# Mutating a minibinder against a bacterial glutaredoxin

The target is a bacterial glutaredoxin.

Target sequence: MKIQIYTTQICPFCTAAKQLLSSKALPFDEIKVDNNPNLRAEMERLSGQYTVPQIWVSGSHVGGYTDLVECDRSGRLDAMLDD

Starting binder: SRLSRSELRRAARRLVRLWRRLIRLVKRIIRRRGDRHDLEGLEFMLMDMRASVREFEKLFDDAMERGDEEAAQQYIELFEKARRKVERALRRLQ

Co-folded model of the target and the binder:
């Protein structure tokens, strides 16, 4: 899928990020990093960030929840998906 | 339906205080366990919780600054729901 999100089970804004994507009918792959230090290290290597959530759209790193909200509000999210 | 601006700010401050108490609880659990088998997962949870407080404060403050009190109230509700989820998870560790 065009969207990937790294999450944990108890992540406060991972639920909010998924709800935003679902509200726009956007499918995504969820990558759960609970008790998985290798996946968390890979997320850090790819994003430069050690915390969840982390979101990619069409291969481009968007960031965390705050970044996704700004990306959606600006119209950039829809533009990225049109590519 | 409508909390005043002062009511919204009070609710946000209360919610941040509750989250900070949960953060202190995680720190205590980490200290008690020392070098036990799930310590790395707890350290990541602590980092994620701290980041979530910062994100909430930014989102809430931005919404209040632009006069979007509906969004501010929605952020409170999301952060409160997340707090309950974290609290349930921590009970399983005690």
């Amino acid at each position: 899928m065009k969207i990937q999100i790294y999450t944990t089970q108890i992540c406060p804004f991972c639920t909010a990020a998924k709800q935003l994507l679902s509200s726009k009918a956007l499918p995504f792959d969820e990558i759960k990093v609970d008790n998985n230090p290798n996946l968390r290290a890979e997320m850090e290597r790819l994003s430069g960030q050690y915390t969840v959530p982390q979101i990619w759209v069409s291969g481009s790193h968007v960031g965390g929840y705050t970044d996704l909200v700004e990306c959606d509000r600006s119209g950039r999210l829809d533009a990225m998906l049109d590519d | 339906s409508r909390l005043s601006r002062s009511e919204l700010r009070r609710a946000a401050r209360r919610l941040v205080r509750l989250w900070r108490r949960l953060i202190r609880l995680v720190k205590r659990i980490i200290r008690r366990r020392g070098d036990r088998h799930d310590l790395e997962g707890l350290e990541f949870m602590l980092m994620d919780m701290r980041a979530s407080v910062r994100e909430f404060e930014k989102l809430f403050d931005d919404a209040m600054e632009r006069g979007d009190e509906e969004a501010a109230q929605q952020y409170i509700e999301l952060f409160e729901k997340a707090r309950r989820k974290v609290e349930r998870a921590l009970r399983r560790l005690q």

All structures and effects described here come from computational prediction and may not reflect real binding.

## W to Y at position 19 and Y to F at position 75

How do these two mutations alter the way the binder recognises the target? Predicted recognition improves, and this mutant becomes the working design.

In binder helix 1, W19 rests on target P12, whereas Y19 only grazes target I10. In helix 3, Y75 skims target Y65 and V69, while F75 packs against target F13. Binder L78 also shifts from target A16 to T15. Losing the hydroxyl may help ring 75 settle into nonpolar surroundings, but neither mutation is tested alone, so neither can take the credit.

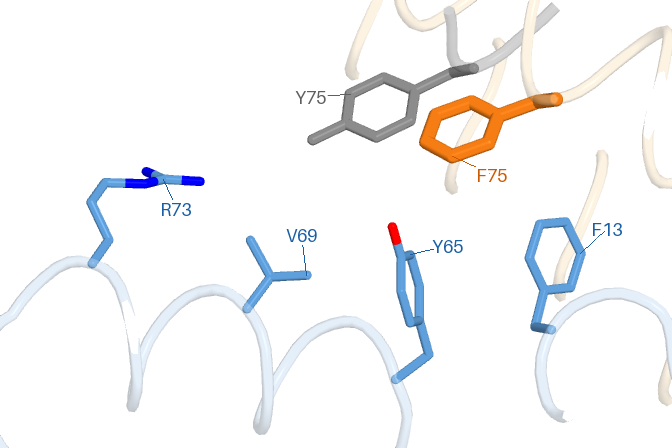
Y to F at position 75 near target F13, Y65, V69 and R73, with the old side chain gray, the new one orange and target residues blue. Only one of the repeated predictions is pictured each time, with dashes for its possible hydrogen bonds; a bond that most other predictions lack is treated as absent in the text.

## M to R at position 47

Is M to R at position 47 bad news for binding? No, the prediction is about neutral, and the working design keeps M47.

This helix 2 methionine lies against target Y50. Arginine trades that contact for a salt bridge with target E44, but also comes close to the positive charge of target R40. The attraction and the penalties may roughly cancel.

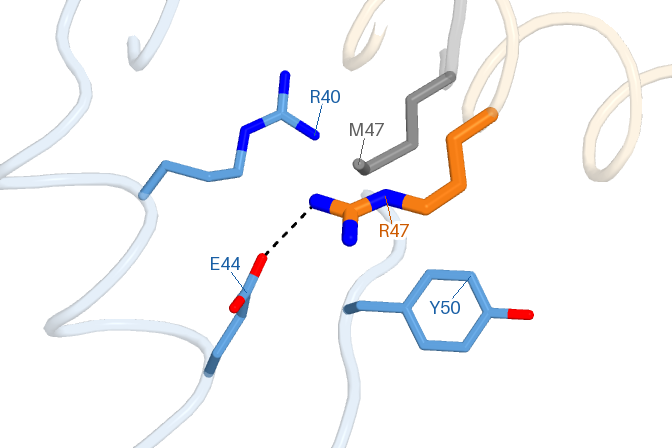
M to R at position 47, with target R40, E44 and Y50.

## L to N at position 59

Does L to N at position 59 raise, lower or preserve binding? It lowers predicted binding, so L59 stays.

From helix 2, leucine touches target F13 and T66. Asparagine reaches only F13, and binder S52 loses its contact with target P12. A polar amide is probably a poor substitute for a hydrocarbon side chain beside this aromatic ring.

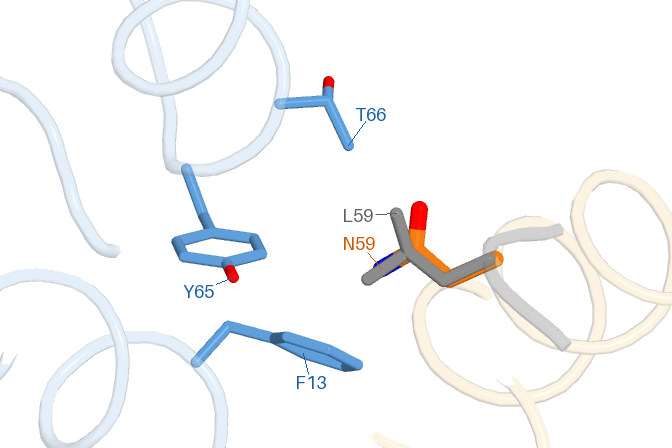
L to N at position 59, with target F13, Y65 and T66.

## S to D at position 52

Could S to D at position 52 give the binder a tighter hold? Yes, the modelled hold is tighter, and D52 joins the working design.

Serine and aspartate at this helix 2 position both pack against target P12, so the contacts do not explain the gain. One possibility is that the negative charge suits the start of the target helix containing P12 and F13, since helix N-termini tend to carry partial positive charge.

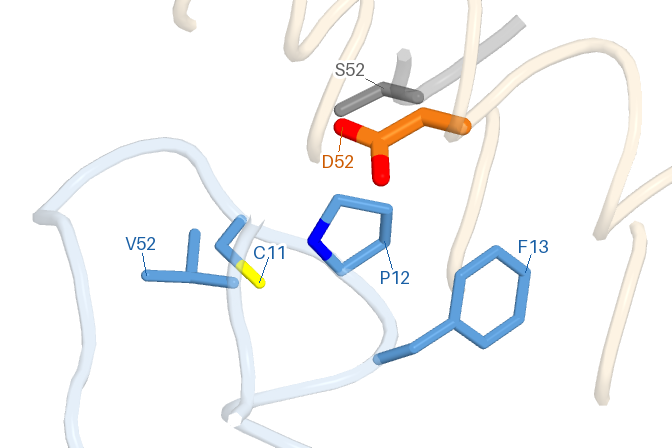
S to D at position 52, with target C11, P12, F13 and V52.

## F to L at position 44

How does F to L at position 44 affect recognition of the target? Predicted recognition worsens, and the working design retains F44.

The phenylalanine, in helix 2, lies against target P37 and R40. Leucine keeps P37 but exchanges R40 for target Y50. A flat aromatic face can pair well with both proline and arginine, which may be why hydrophobicity alone falls short.

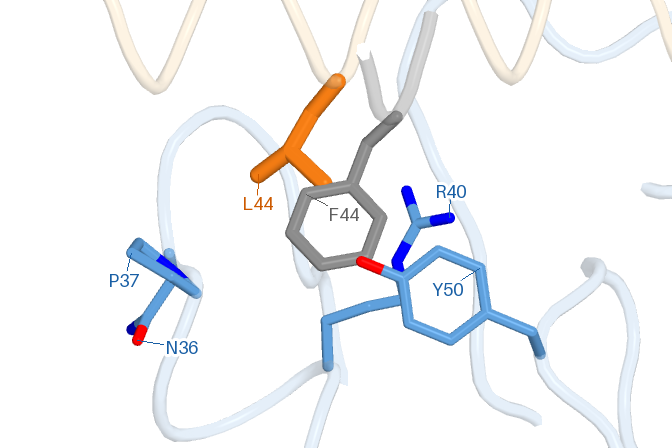
F to L at position 44, with target N36, P37, R40 and Y50.

## L to I at position 78

Does L to I at position 78 spell trouble for binding? Yes, binding is expected to suffer, so the mutation is dropped.

L78 reaches from helix 3 to target P12, F13 and T15. Isoleucine holds on to P12 but meets A16 in place of the others. The two side chains are isomers, which points to shape: branching next to the backbone may fit this surface less well.

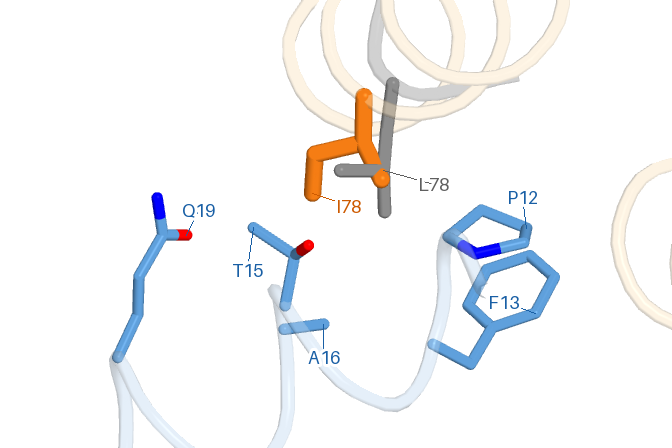
L to I at position 78, with target P12, F13, T15, A16 and Q19.

## E to F at position 55 and L to M at position 59

Do these helix 2 mutations raise, lower or preserve binding? They lower predicted binding sharply, and neither is kept.

E55 packs against target F13 and hydrogen-bonds to target T66. Phenylalanine touches both but cannot form that bond. M59 keeps leucine's contact with F13 while losing target Y65. Binder F75 gains a contact with F13, but binder F56 parts from it and binder A51 leaves target T51. The missing hydrogen bond and added bulk are plausible causes, though the two mutations cannot be separated.

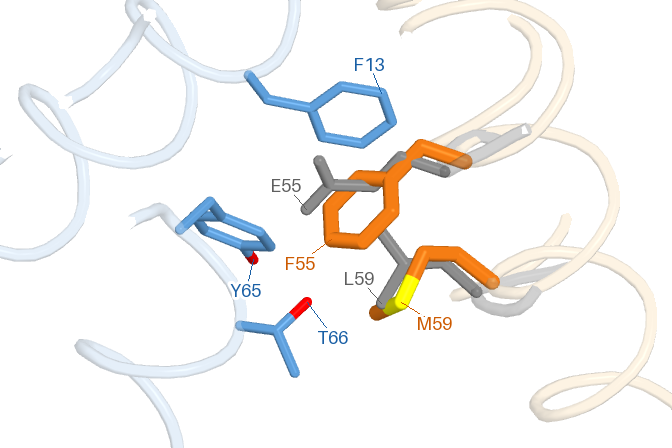
E to F at position 55 and L to M at position 59, with target F13, Y65 and T66.

## E to V at position 40 and L to I at position 59

Could this pair of mutations tighten the binder's grip? No, the predicted grip stays similar, and the working design is unchanged.

Both sites are in helix 2, and both keep their partners. Valine rests on target P37 as glutamate does, and isoleucine covers target F13 and Y65 as leucine does. Unless opposing effects cancel, position 40 does not need its charge and position 59 accepts either branched hydrocarbon.

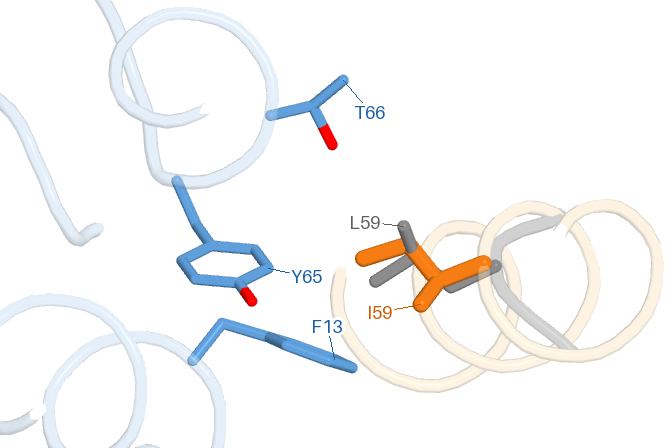
L to I at position 59, with target F13, Y65 and T66.

## F to Q at position 44

What does F to Q at position 44 do to recognition? Recognition worsens in the model, so F44 remains.

Where phenylalanine packs against target P37 and R40, glutamine touches R40 and Y50 and hydrogen-bonds to the latter. That bond apparently cannot make up for losing the ring and its contact with P37. Leucine keeps P37 and also falls short, which suggests that the ring itself matters.

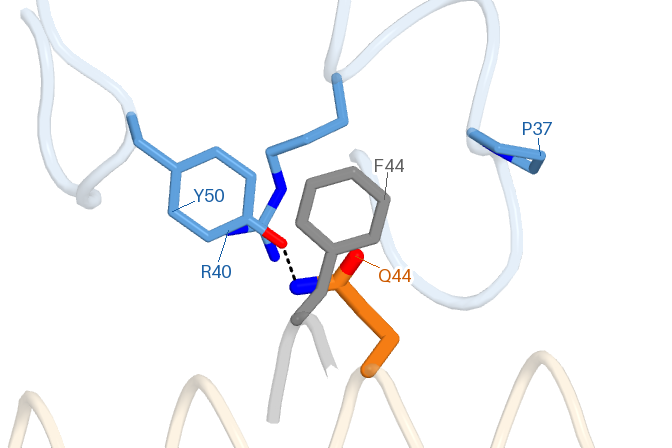
F to Q at position 44, with target P37, R40 and Y50.

## G to E at position 41

Is G to E at position 41 a setback for binding? No, predicted binding rises greatly, and this mutant becomes the working design.

Glycine at this helix 2 site makes no lasting contact with the target. Glutamate reaches a target loop, packing against N35 and hydrogen-bonding to its backbone. Binder D48 also regains a hydrogen bond to the backbone of target V52, seen in the starting design. The new anchor probably helps seat the helix, and replacing flexible glycine may steady it too.

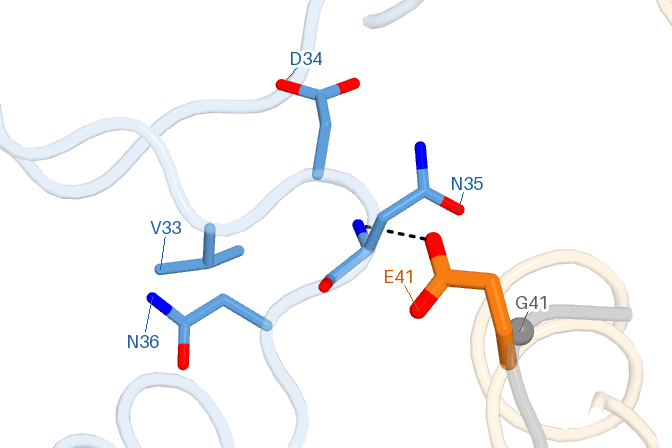
G to E at position 41, with target V33, D34, N35 and N36.

## E to R at position 77

Does E to R at position 77 raise, lower or preserve binding? It roughly preserves predicted binding, and the working design keeps E77.

Neither side chain at this helix 3 position consistently touches the target, which probably explains why reversing the charge matters little. Neighbouring binder L78 loses contact with target P12 and F13 at no evident cost.

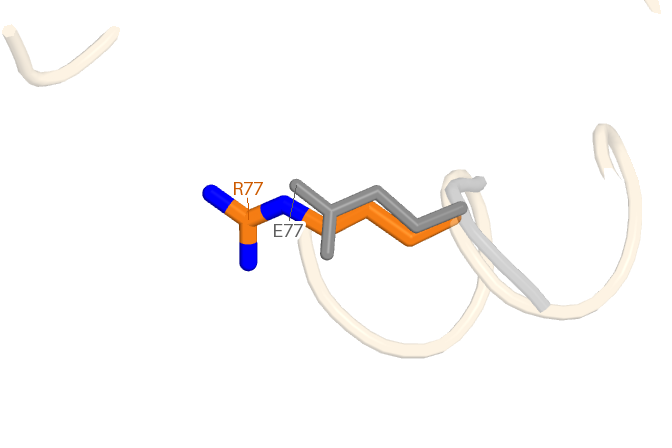
E to R at position 77, with no target residue close enough to be drawn.

## L to V at position 78

Could L to V at position 78 give a firmer hold on the target? No, the predicted hold is looser, so L78 stays.

The shorter valine retains target P12 and T15 but misses F13. Binder Q74 gains a hydrogen bond to target Q19, and binder F75 meets target Y65, without making up the difference. Valine, like isoleucine, branches next to the backbone and is less suited to a helix than leucine. That may matter more than the F13 contact, which the position 77 mutant loses harmlessly.

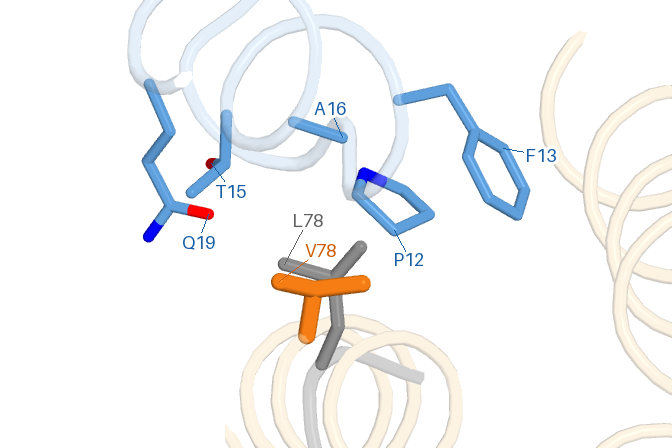
L to V at position 78, with target P12, F13, T15, A16 and Q19.

## D to L at position 52

How does D to L at position 52 change the way the binder recognises the target? Predicted recognition becomes far worse, and D52 is retained.

Aspartate sits against target P12. With leucine, the model cannot place the binder reliably, so there are no new contacts to interpret. Since serine is workable and aspartate does better, this site may need a small polar side chain, ideally an acidic one.

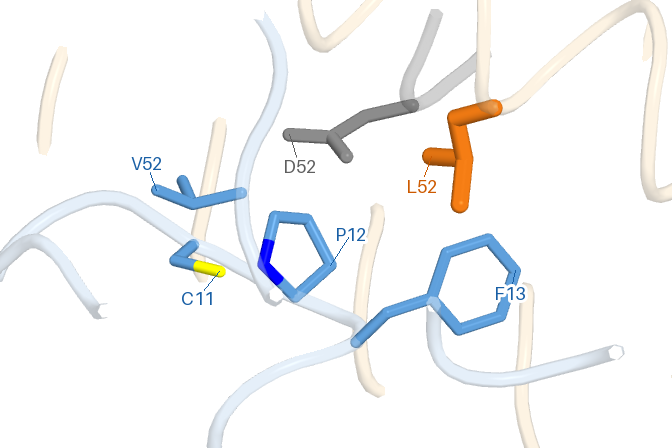
D to L at position 52, with target C11, P12, F13 and V52.

## K to E at position 81

Is K to E at position 81 bad news for binding? No, it is about neutral in the prediction, and K81 stays.

Neither lysine nor glutamate makes a persistent target contact from this part of helix 3, so the charge seems to have little to act on. Binder L78 slips away from target P12 and F13, and binder F79 from P12, with little apparent consequence.

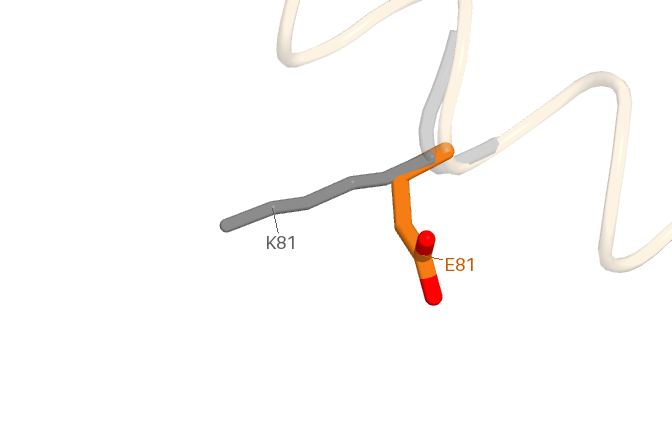
K to E at position 81, with no target residue close enough to be drawn.

## E to P at position 41

Does E to P at position 41 raise, lower or preserve binding? It lowers computed binding, so the working design keeps E41.

Proline only brushes target N35 and lacks glutamate's hydrogen bond to that backbone. The bond from binder D48 to target V52 also disappears, as do the contacts of binder L78 with target P12 and F13. Besides removing the anchor, proline may distort helix 2, because it has no backbone NH to donate.

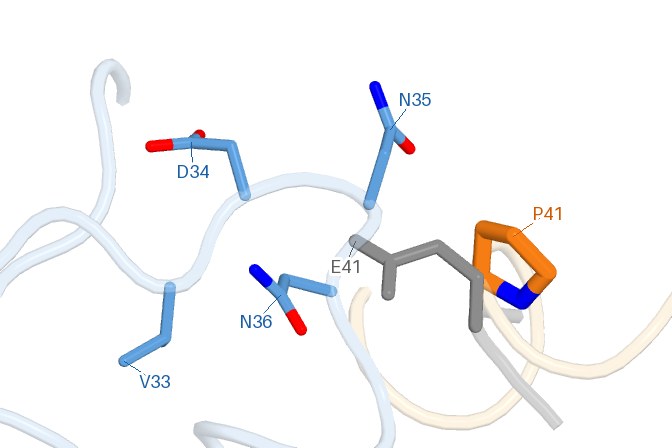
E to P at position 41, with target V33, D34, N35 and N36.

## M to L at position 45 and F to N at position 79

Could these two mutations strengthen the binder's hold? No, the expected hold is much the same, and neither is carried forward.

Position 45, in helix 2, has no stable target contact with either side chain. In helix 3, F79 touches target P12, while N79 touches both P12 and F13. Binder F75 picks up target F13 and Y65 as binder L78 lets go of P12 and F13. This patch may be able to redistribute its packing.

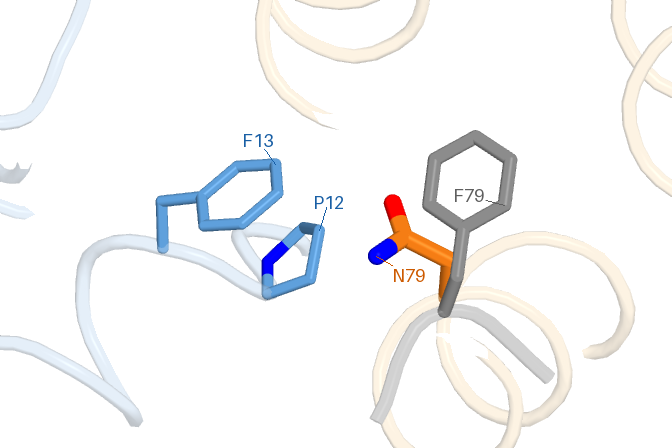
F to N at position 79, with target P12 and F13.

## F to Y at position 44

How does F to Y at position 44 alter recognition? Predicted recognition is essentially unchanged, so F44 stays.

In the current working design, phenylalanine contacts target P37, R40 and Y50. Tyrosine gives up Y50 but keeps the others. Set beside the leucine and glutamine mutants, this suggests that the site favors an aromatic ring spanning P37 and R40.

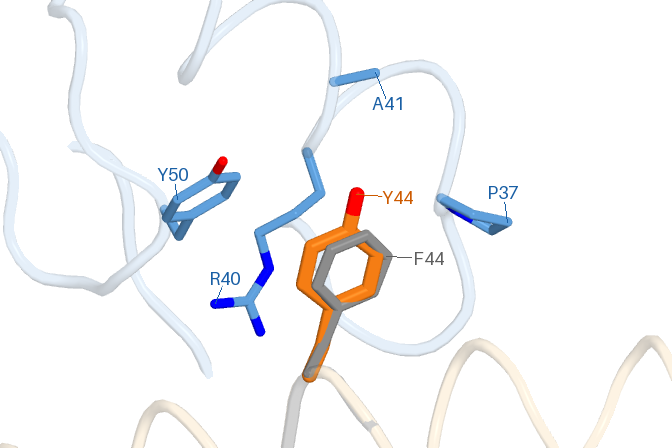
F to Y at position 44, with target P37, R40, A41 and Y50.

## E to A at position 41 and K to M at position 85

Do these mutations spell trouble for binding? Yes, predicted binding suffers, and both are dropped.

Alanine scarcely reaches target N35 and cannot make glutamate's hydrogen bond. In helix 3, methionine keeps lysine's contact with target I10 and adds target Q9. Losing the N35 anchor would fit the glycine and proline results, although an effect of M85 cannot be excluded.

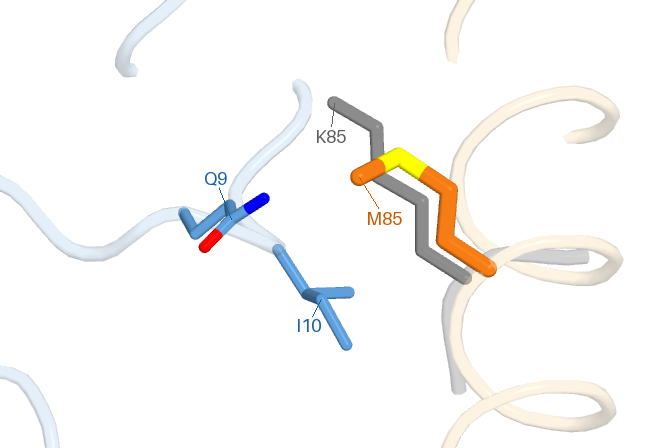
K to M at position 85, with target Q9 and I10.

## What this target wants from a binder

The best design is predicted to bind far better than the start, with a confidently modelled interface. It carries W to Y at position 19, G to E at position 41, S to D at position 52 and Y to F at position 75.

Final binder: SRLSRSELRRAARRLVRLYRRLIRLVKRIIRRRGDRHDLEELEFMLMDMRADVREFEKLFDDAMERGDEEAAQQFIELFEKARRKVERALRRLQ

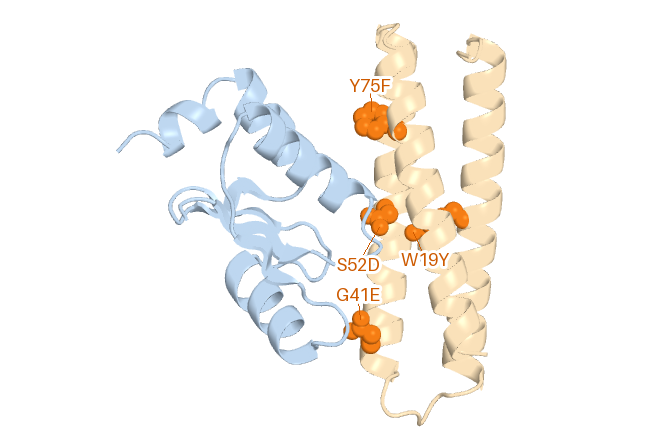
The whole final complex, with the target pale blue, the binder pale orange and side chains that differ from the start as orange spheres.

Along binder helix 2, the predictions favor a glutamate at 41 that reaches the backbone of target N35, an aromatic ring at 44 against target P37 and R40, and a small acidic residue at 52 beside target P12. They also support keeping E55, which hydrogen-bonds to target T66, though it is never changed alone. Binder D48 pairs with target R40 and bonds to the backbone of target V52, but its importance is untested.

Around target P12, F13 and Y65, the predictions favor nonpolar packing, with leucine or perhaps isoleucine at binder position 59 and leucine at 78. Binder positions 47, 77 and 81 tolerate the substitutions tried, as do 40, 45 and 79 within paired mutations.

The predictions argue against glycine or proline at binder position 41, leucine or glutamine at 44, asparagine at 59, and isoleucine or valine at 78. They weigh most heavily against leucine at 52 and the combination of F55 with M59.